Designing a minibinder against a putative zinc-binding dehydrogenase

How can a small protein cover a long, mostly nonpolar surface while accommodating the charged and polar groups along its edge? That is the problem posed by this largely helical site on the target, a putative zinc-binding dehydrogenase. All structures and binding outcomes here are computed, not measured.

Target sequence: MFLRIRHPQEQLAAVAPLLCAGITTYSPLRHWQAGPGKKVGVVGIGGLGHMGIKLAHAMGAHVVAFTTSESKREAAKALGADEVVNSRNADEMVAHVKSFDFILNTVAAPHNLDDFTTLLKRDGTITLVGAPATPHKSPEVFNLIMKRRAIAGFYDWRHSRNSGDARFFAPNMASWLI

Starting binder: QSFPEIMLKMAFNFFDSMVDQIEEHRKNGGDEEDDEEFFDRQEDKMEEFVSMMFRMMRMYRRLQRNQ

Predicted complex (target, then binder):
């Protein structure tokens, strides 16, 4: 990855988010066993999303990246995505219903979680690592109970304690990384 | 090259290297026991690296206050 930040104050401010992006994407992918034979979705192609795509690809999963921007398709493919879906395109989304083992959702803005939970296989999990400023709408319960689907969250408490500066990690880590 | 730039490059290089090591491990084929040990080591390396980086950032900030 090529560095594009030129000013020292901005460079220092980017170090912690990059460290958190690595942790915040690696740990869920490992926990939910991304790897060969698994279909893994990554929602969003920001700092967390780009790291999640690279790690999931390296682990051997079939990686589908979701973006709201057509201009990001080639970038996502270059990161290792096997497929790219515009999440605003209903035909592309419907082509993936009931097919994912795991979805890593990196988006820190409110959005309709039902768009992604319906893409999960039976027993599939979507894990939220982006924290929006306002709550998501409640997901439709039937989309979860009919297939034993799970909505999970992930936050790495260990590094907030070890840093000695809780402002740097704990209260805003997930929302800042998105 | 400033110290913040060096730290940022270290972080990028660490995760790029981690991605490469995971991909190489997968391509070389290991049994399930080797996989568990490999990924445990990756997690340990990541924790140690991140801890070191935060110590470096705290030290840099202390030096900045003394100038």

The 67-residue binder lays two helices across the site. Each variant is made from the template, the best design so far, and compared with it. Mutations are always in the binder.

1. Q: Leu8, in the first helix, rests against target Gln11, Ala14 and Val15. What happens with aspartate in place of Leu8?
A: Computed binding goes down, and the starting design remains the template. The binder shifts, with Asp8 meeting target Pro17 and Leu18 and hydrogen bonding to the latter's backbone. Binder Pro4 loses target Pro8 and Leu12. A short, charged side chain probably suits the original, largely nonpolar patch poorly.

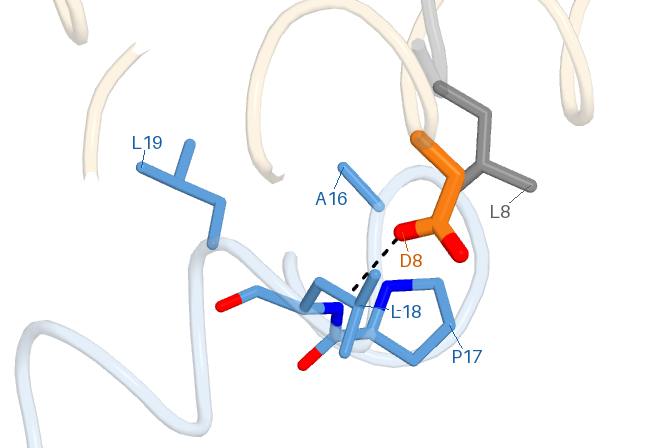
Aspartate (orange) in place of Leu8 (gray), with target Pro17 and Leu18 among the blue residues and the old binder overlaid on the new pose. Here and below, any dashes link polar atoms that lie close in one sampled model; the description keeps to bonds found in a majority of the models.

2. Q: Met46, in the second helix, lies against target Ile23 and Tyr26. How does leucine in place of Met46 fare?
A: Computed binding goes up, and this variant becomes the template. Leu46 keeps both partners, while binder Phe15 gains target Leu18 and binder Glu43 gains target Tyr26. Branched and less flexible than methionine, leucine may fit the same surface more snugly.

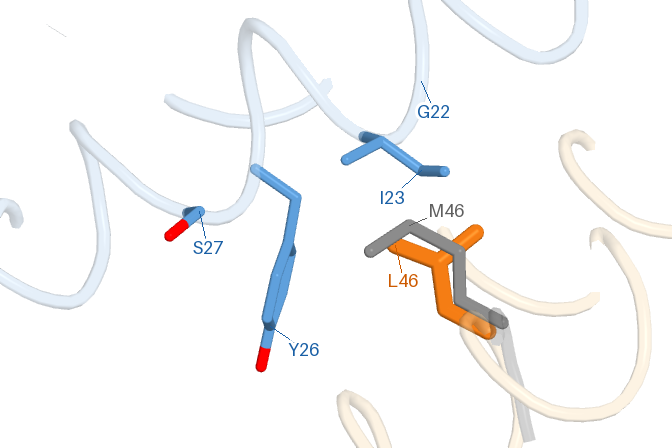
Leucine in place of Met46, with target Ile23 and Tyr26.

3. Q: Leu46 touches target Ile23 and Tyr26, Glu47 forms a salt bridge with target Arg158, and Ser51 grazes target His159. What follows from tryptophan in place of Leu46, aspartate in place of Glu47 and histidine in place of Ser51?
A: Computed binding stays about level, so the template is unchanged. Trp46 meets target Gly22 and Ile23, Asp47 lacks the salt bridge, and His51 only brushes target Asn162. Position 46 seems able to accept a larger hydrophobic group, though the mutations could offset one another.

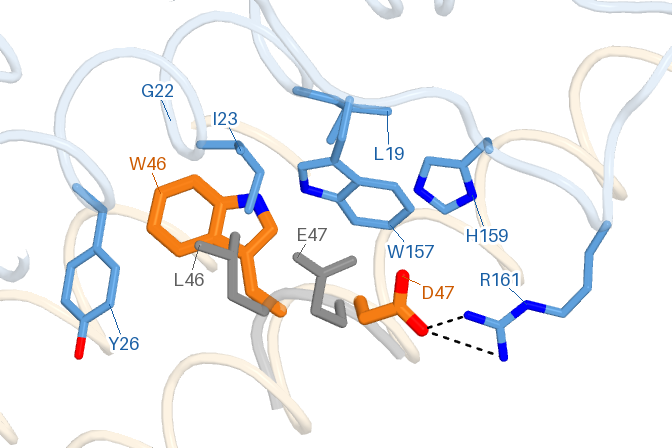
Tryptophan in place of Leu46 and aspartate in place of Glu47, with target Gly22, Ile23, Tyr26 and His159.

4. Q: Phe15 sits among target Leu18, Leu19, Gly22 and Met51. Binder Arg26 hydrogen bonds to the backbone of target Ala58 and touches target Gly60, while binder Glu36 skims target Arg30. What about methionine in place of Phe15, leucine in place of Arg26 and aspartate in place of Glu36?
A: Computed binding goes down sharply, and the variant is discarded. No reliable bound arrangement is predicted. Losing the well-surrounded aromatic ring is a plausible cause, but the mutations cannot be separated.

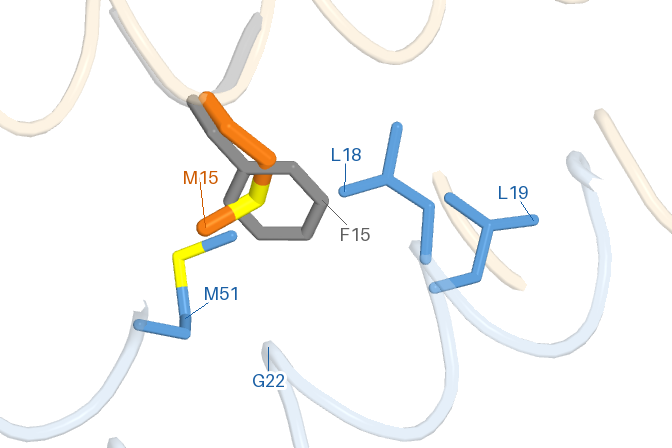
Methionine in place of Phe15, with target Leu18, Leu19, Gly22 and Met51.

5. Q: Glu47 pairs its charge with target Arg158. What does leucine in place of Glu47 do?
A: There is little change in computed binding, and the template stands. Leu47 makes only glancing contact with target Asp156 and Arg158. The salt bridge appears dispensable, perhaps because pairing the charges scarcely repays the cost of taking them from water.

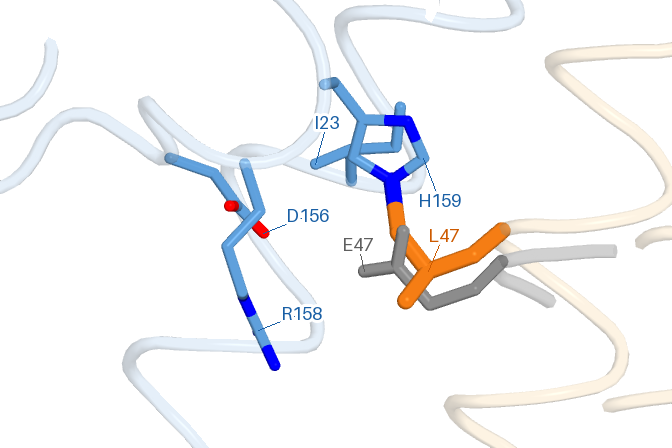
Leucine in place of Glu47, with target Asp156 and Arg158.

6. Q: Leu46 spans target Ile23 and Tyr26. How does glutamine in place of Leu46 compare?
A: Computed binding goes down, so leucine stays. Gln46 touches target Ile23 and hydrogen bonds to its backbone, but loses target Tyr26. The new bond probably fails to compensate for putting a polar amide against a hydrophobic surface.

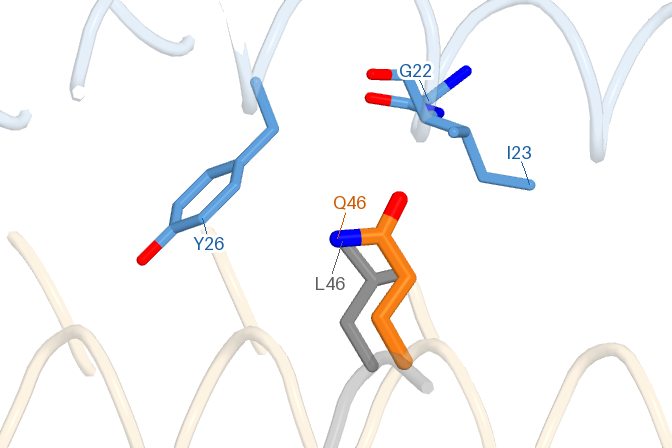
Glutamine in place of Leu46, with target Gly22, Ile23 and Tyr26.

7. Q: Phe15 nestles against target Leu18, Leu19, Gly22 and Met51, and binder Val19 grazes target Lys54, Leu55 and Ala58. Binder Phe39 touches target Arg30 and Met59, with a backbone hydrogen bond to target Tyr26. What comes of valine in place of Phe15, leucine in place of Val19 and isoleucine in place of Phe39?
A: Computed binding goes down a long way, and none of these mutations is kept. The binder can no longer be placed with confidence. Removing two aromatic rings may leave too much surface uncovered, although no single mutation can be blamed.

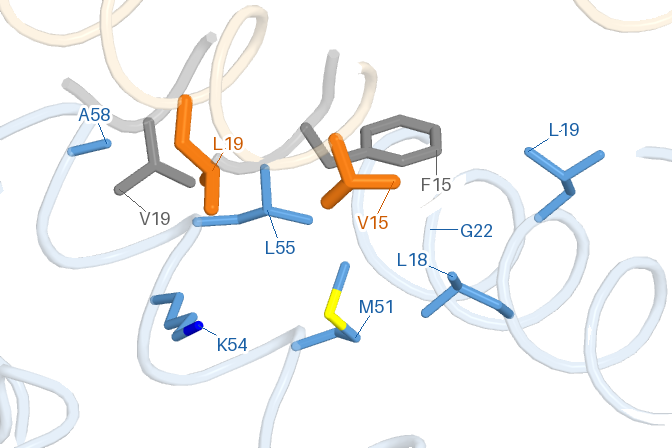
Valine in place of Phe15 and leucine in place of Val19, with target Leu18, Met51, Lys54 and Leu55.

8. Q: Arg26 reaches the backbone of target Ala58 and leans on target Gly60. What is the effect of asparagine in place of Arg26?
A: Computed binding goes down, leaving the template as it is. Asn26 hydrogen bonds to the backbones of target Ala58 and Met59 but loses target Gly60. These contacts do not clearly explain the decline.

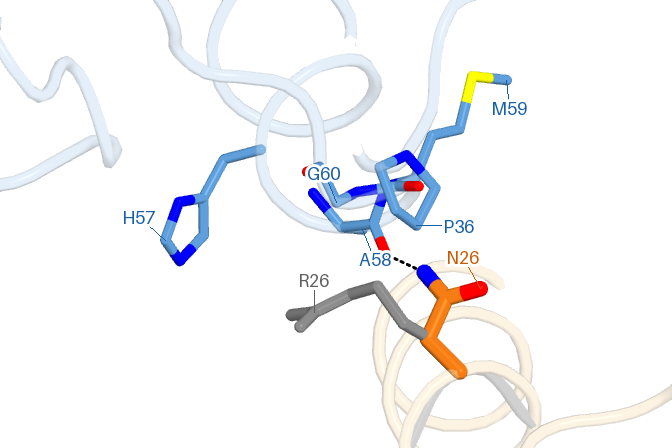
Asparagine in place of Arg26, with target Ala58, Met59 and Gly60.

9. Q: Pro4, near the start of the first helix, contacts target Pro8 and Leu12. What happens with valine in place of Pro4?
A: Proline is retained, because computed binding goes down. Val4 touches target Gln11 instead, while binder Glu5 and Leu8 lose their hold on that residue. Proline's rigid ring may help position this end of the helix.

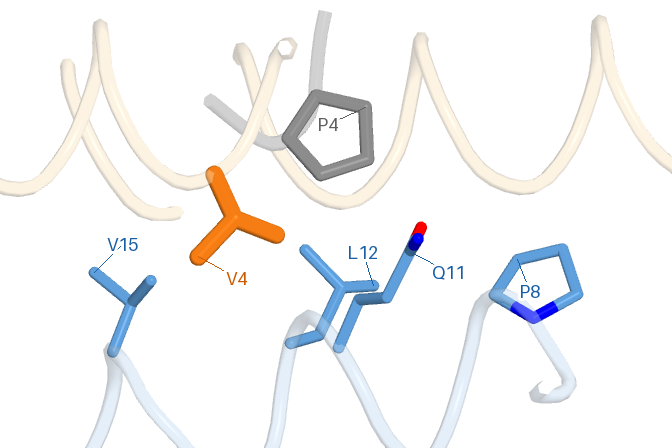
Valine in place of Pro4, with target Pro8, Gln11 and Leu12.

10. Q: Phe49, in the second helix, rests on target Leu19. How does isoleucine in place of Phe49 fare?
A: Computed binding goes down steeply, and the variant is dropped. No dependable model of the complex emerges. Hydrophobicity alone seems insufficient here: the ring may both cover target Leu19 and brace the binder's helices.

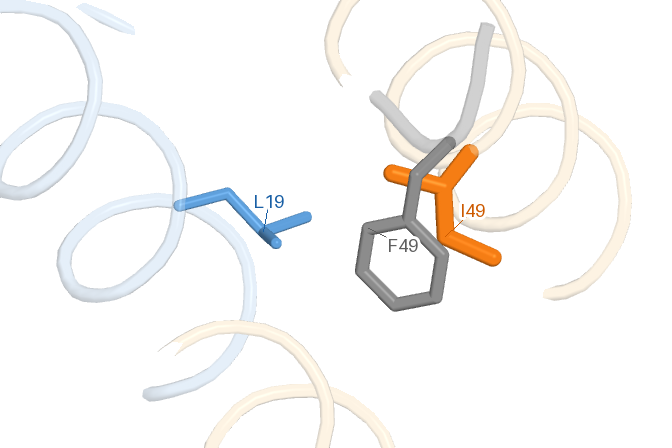
Isoleucine in place of Phe49, with target Leu19.

11. Q: In the template, Leu8 contacts target Ile5, Gln11, Ala14 and Val15. Binder Phe12 meets target Leu18 and Trp176, and binder Asp44 has no lasting partner on the target. What about glutamate in place of both Leu8 and Phe12, with asparagine in place of Asp44?
A: Computed binding goes down, and the template holds. Both glutamates merely brush target Leu18, with Glu8 also grazing target Val15. As with aspartate at position 8, charge facing nonpolar residues is the likely problem.

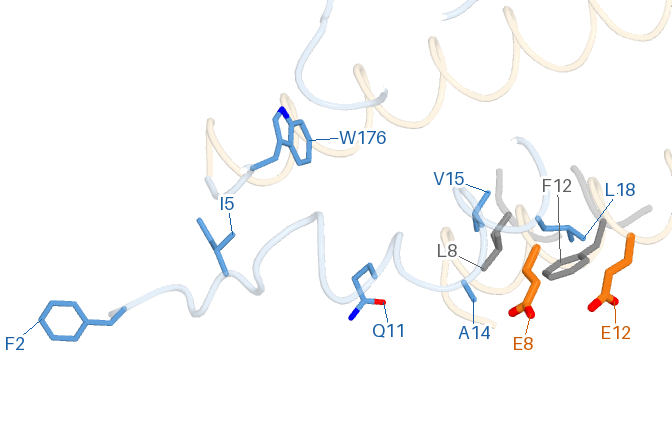
Glutamate in place of Leu8 and Phe12, with target Val15, Leu18 and Trp176.

12. Q: Arg26 engages target Ala58 and Gly60, Gln42 skims target Tyr26, and Glu47 pairs with target Arg158. What follows from valine in place of Arg26, lysine in place of Gln42 and leucine in place of Glu47?
A: Computed binding goes up, and all three mutations enter the template. Val26 settles against target Met59, while Lys42 and Leu47 touch the target only lightly. Binder Ile22 gains target Tyr26, and binder Glu43 gains a hydrogen bond to target Ser27. The new nonpolar contacts may help, but the credit belongs to the combination, and Leu47 alone makes little difference.

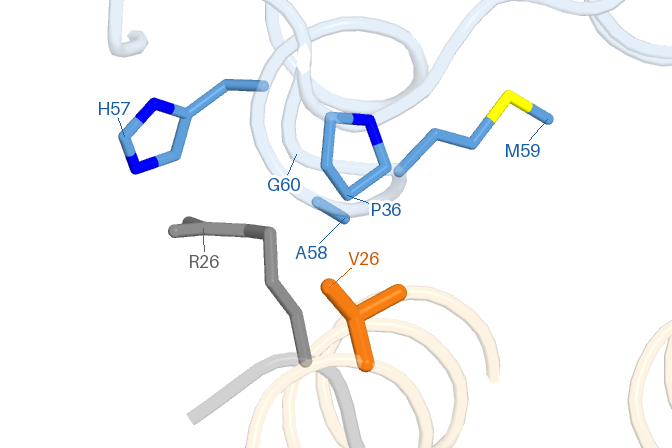
Valine in place of Arg26, with target Ala58, Met59 and Gly60.

13. Q: Val26 touches target Met59, Glu43 contacts target Tyr26 and Ser27, and Leu47 grazes target Ile23, Asp156 and Arg158. What results from alanine in place of Val26, proline in place of Glu43 and tyrosine in place of Leu47?
A: Computed binding goes down greatly, so the variant is set aside. Tyr47 adds hydrogen bonds to target Ser27 and Asp156, but Ala26 scarcely reaches the target and Pro43 lacks glutamate's hydrogen bond. Proline within a helix also tends to disrupt it, which could outweigh the added contacts.

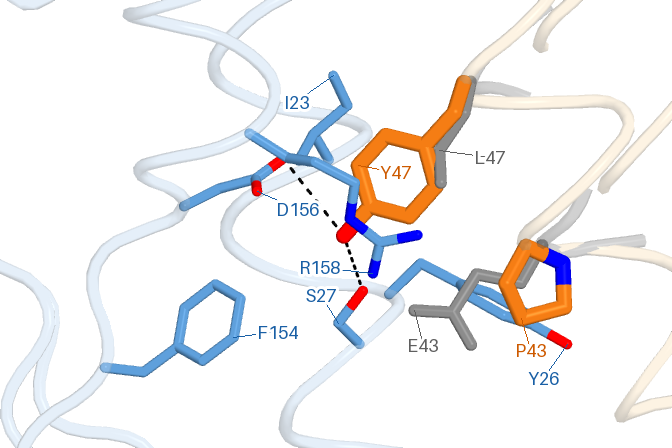
Tyrosine in place of Leu47 and proline in place of Glu43, with target Tyr26, Ser27, Asp156 and Arg158.

14. Q: Leu46 still lies against target Ile23 and Tyr26. What does serine in place of Leu46 do?
A: With serine, computed binding goes down, and leucine remains. Ser46 makes no persistent contact with the target and is probably too small and polar to cover this patch. A new hydrogen bond from binder Ser51 to target Asn162 does not make up the loss.

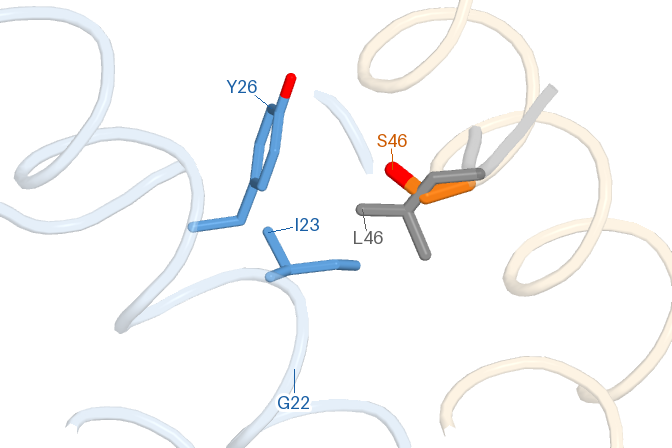
Serine in place of Leu46, with target Gly22, Ile23 and Tyr26.

15. Q: Glu43 touches target Tyr26 and hydrogen bonds to target Ser27. Binder Phe54 meets target Ala16, Leu19 and Phe168, and binder Arg61 lies on target Leu12. What about valine in place of Glu43, tyrosine in place of Phe54 and tryptophan in place of Arg61?
A: Computed binding goes down heavily, and the template is kept. All three positions retain their packing partners, though the bond to target Ser27 disappears. The contacts hardly explain so large a drop. Valine's low helix propensity or a buried tyrosine hydroxyl might contribute.

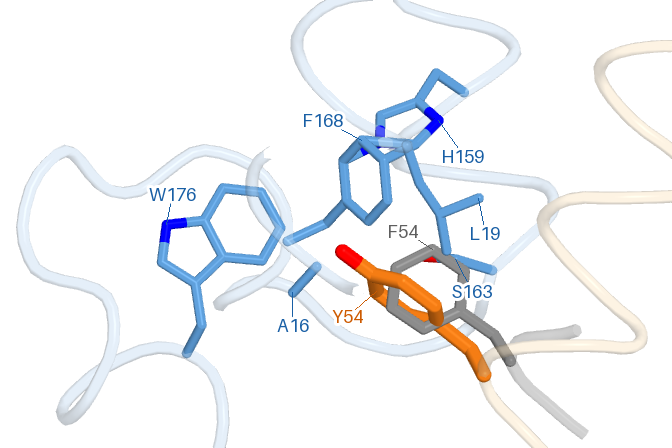
Tyrosine in place of Phe54, with target Ala16, Leu19 and Phe168.

16. Q: Met18 contacts target Tyr26, Ile22 sits among target Tyr26, Ala58 and Met59, and binder Arg61 touches target Leu12. What happens with tyrosine in place of Met18, alanine in place of Ile22 and methionine in place of Arg61?
A: Computed binding goes down sharply, and nothing is carried forward. The modelled complex is too uncertain to read. A gap at position 22 or crowding at position 18 is possible, but neither is tested alone.

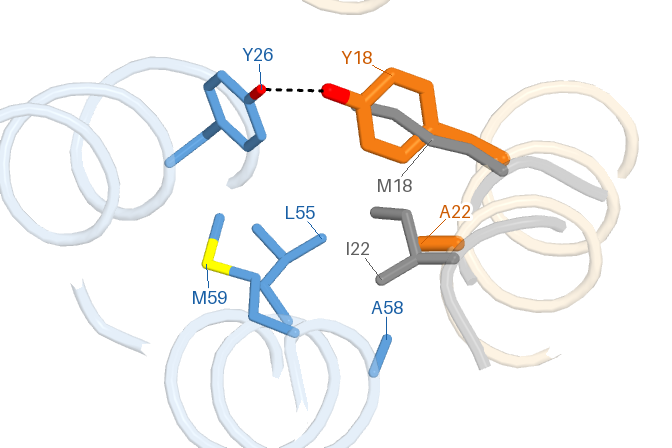
Alanine in place of Ile22 and tyrosine in place of Met18, with target Tyr26, Ala58 and Met59.

17. Q: Val50, in the second helix, touches target Leu19 and Ile23. How does isoleucine in place of Val50 compare?
A: Computed binding is essentially unchanged, and valine stays. Ile50 keeps both partners and also reaches target His159. There seems to be room for an extra carbon but little reward for it.

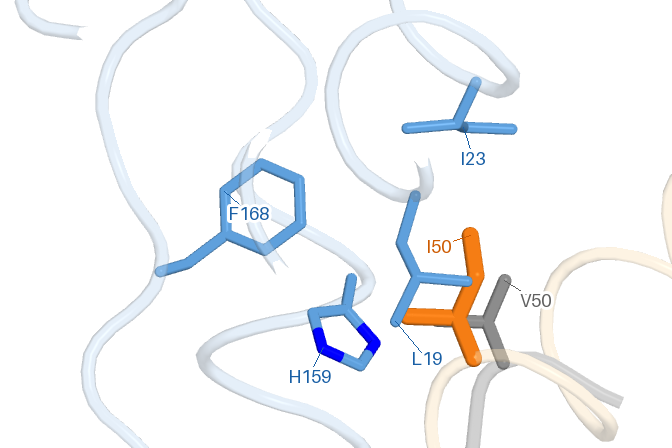
Isoleucine in place of Val50, with target Leu19, Ile23 and His159.

The best design is variant 12, with leucine in place of Met46, valine in place of Arg26, lysine in place of Gln42 and leucine in place of Glu47. Its computed binding is far above that of the starting design, and its interface is predicted with confidence.

Final binder: QSFPEIMLKMAFNFFDSMVDQIEEHVKNGGDEEDDEEFFDRKEDKLLEFVSMMFRMMRMYRRLQRNQ

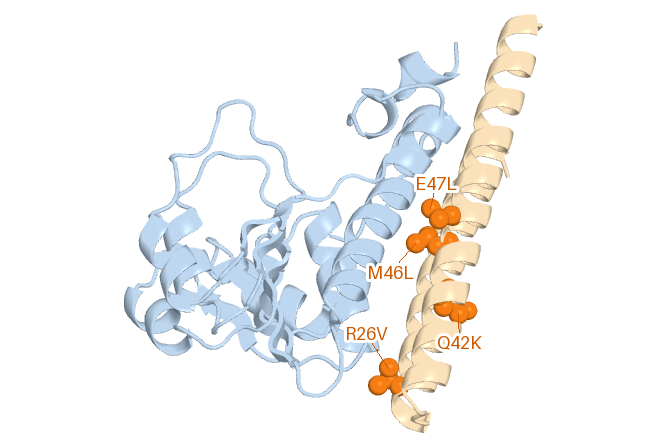
The whole final complex, with the target pale blue, the binder pale orange and side chains that differ from the start as orange spheres.

For this target, the predictions favor a continuous hydrophobic face across both binder helices. At its center, aromatic binder residues Phe15, Phe49 and Phe54 surround target Leu19, with the most direct evidence for Phe49. Toward one end, the predictions favor proline at binder position 4 and nonpolar side chains at 8 and 12. Toward the other, binder Met18, Ile22, Phe39 and Leu46 gather around target Tyr26. Position 46 prefers leucine to methionine, glutamine or serine, while position 50 accepts valine or isoleucine.

At the edges, the favored design sets binder Val26 against target Met59 and hydrogen bonds binder Glu43 to target Ser27, though neither is tested alone. The salt bridge to target Arg158 appears optional. The predictions argue against charge on the nonpolar face, against shrinking the central aromatic residues and, more tentatively, against proline inside the second helix. They also discourage trading good hydrophobic packing for an extra hydrogen bond.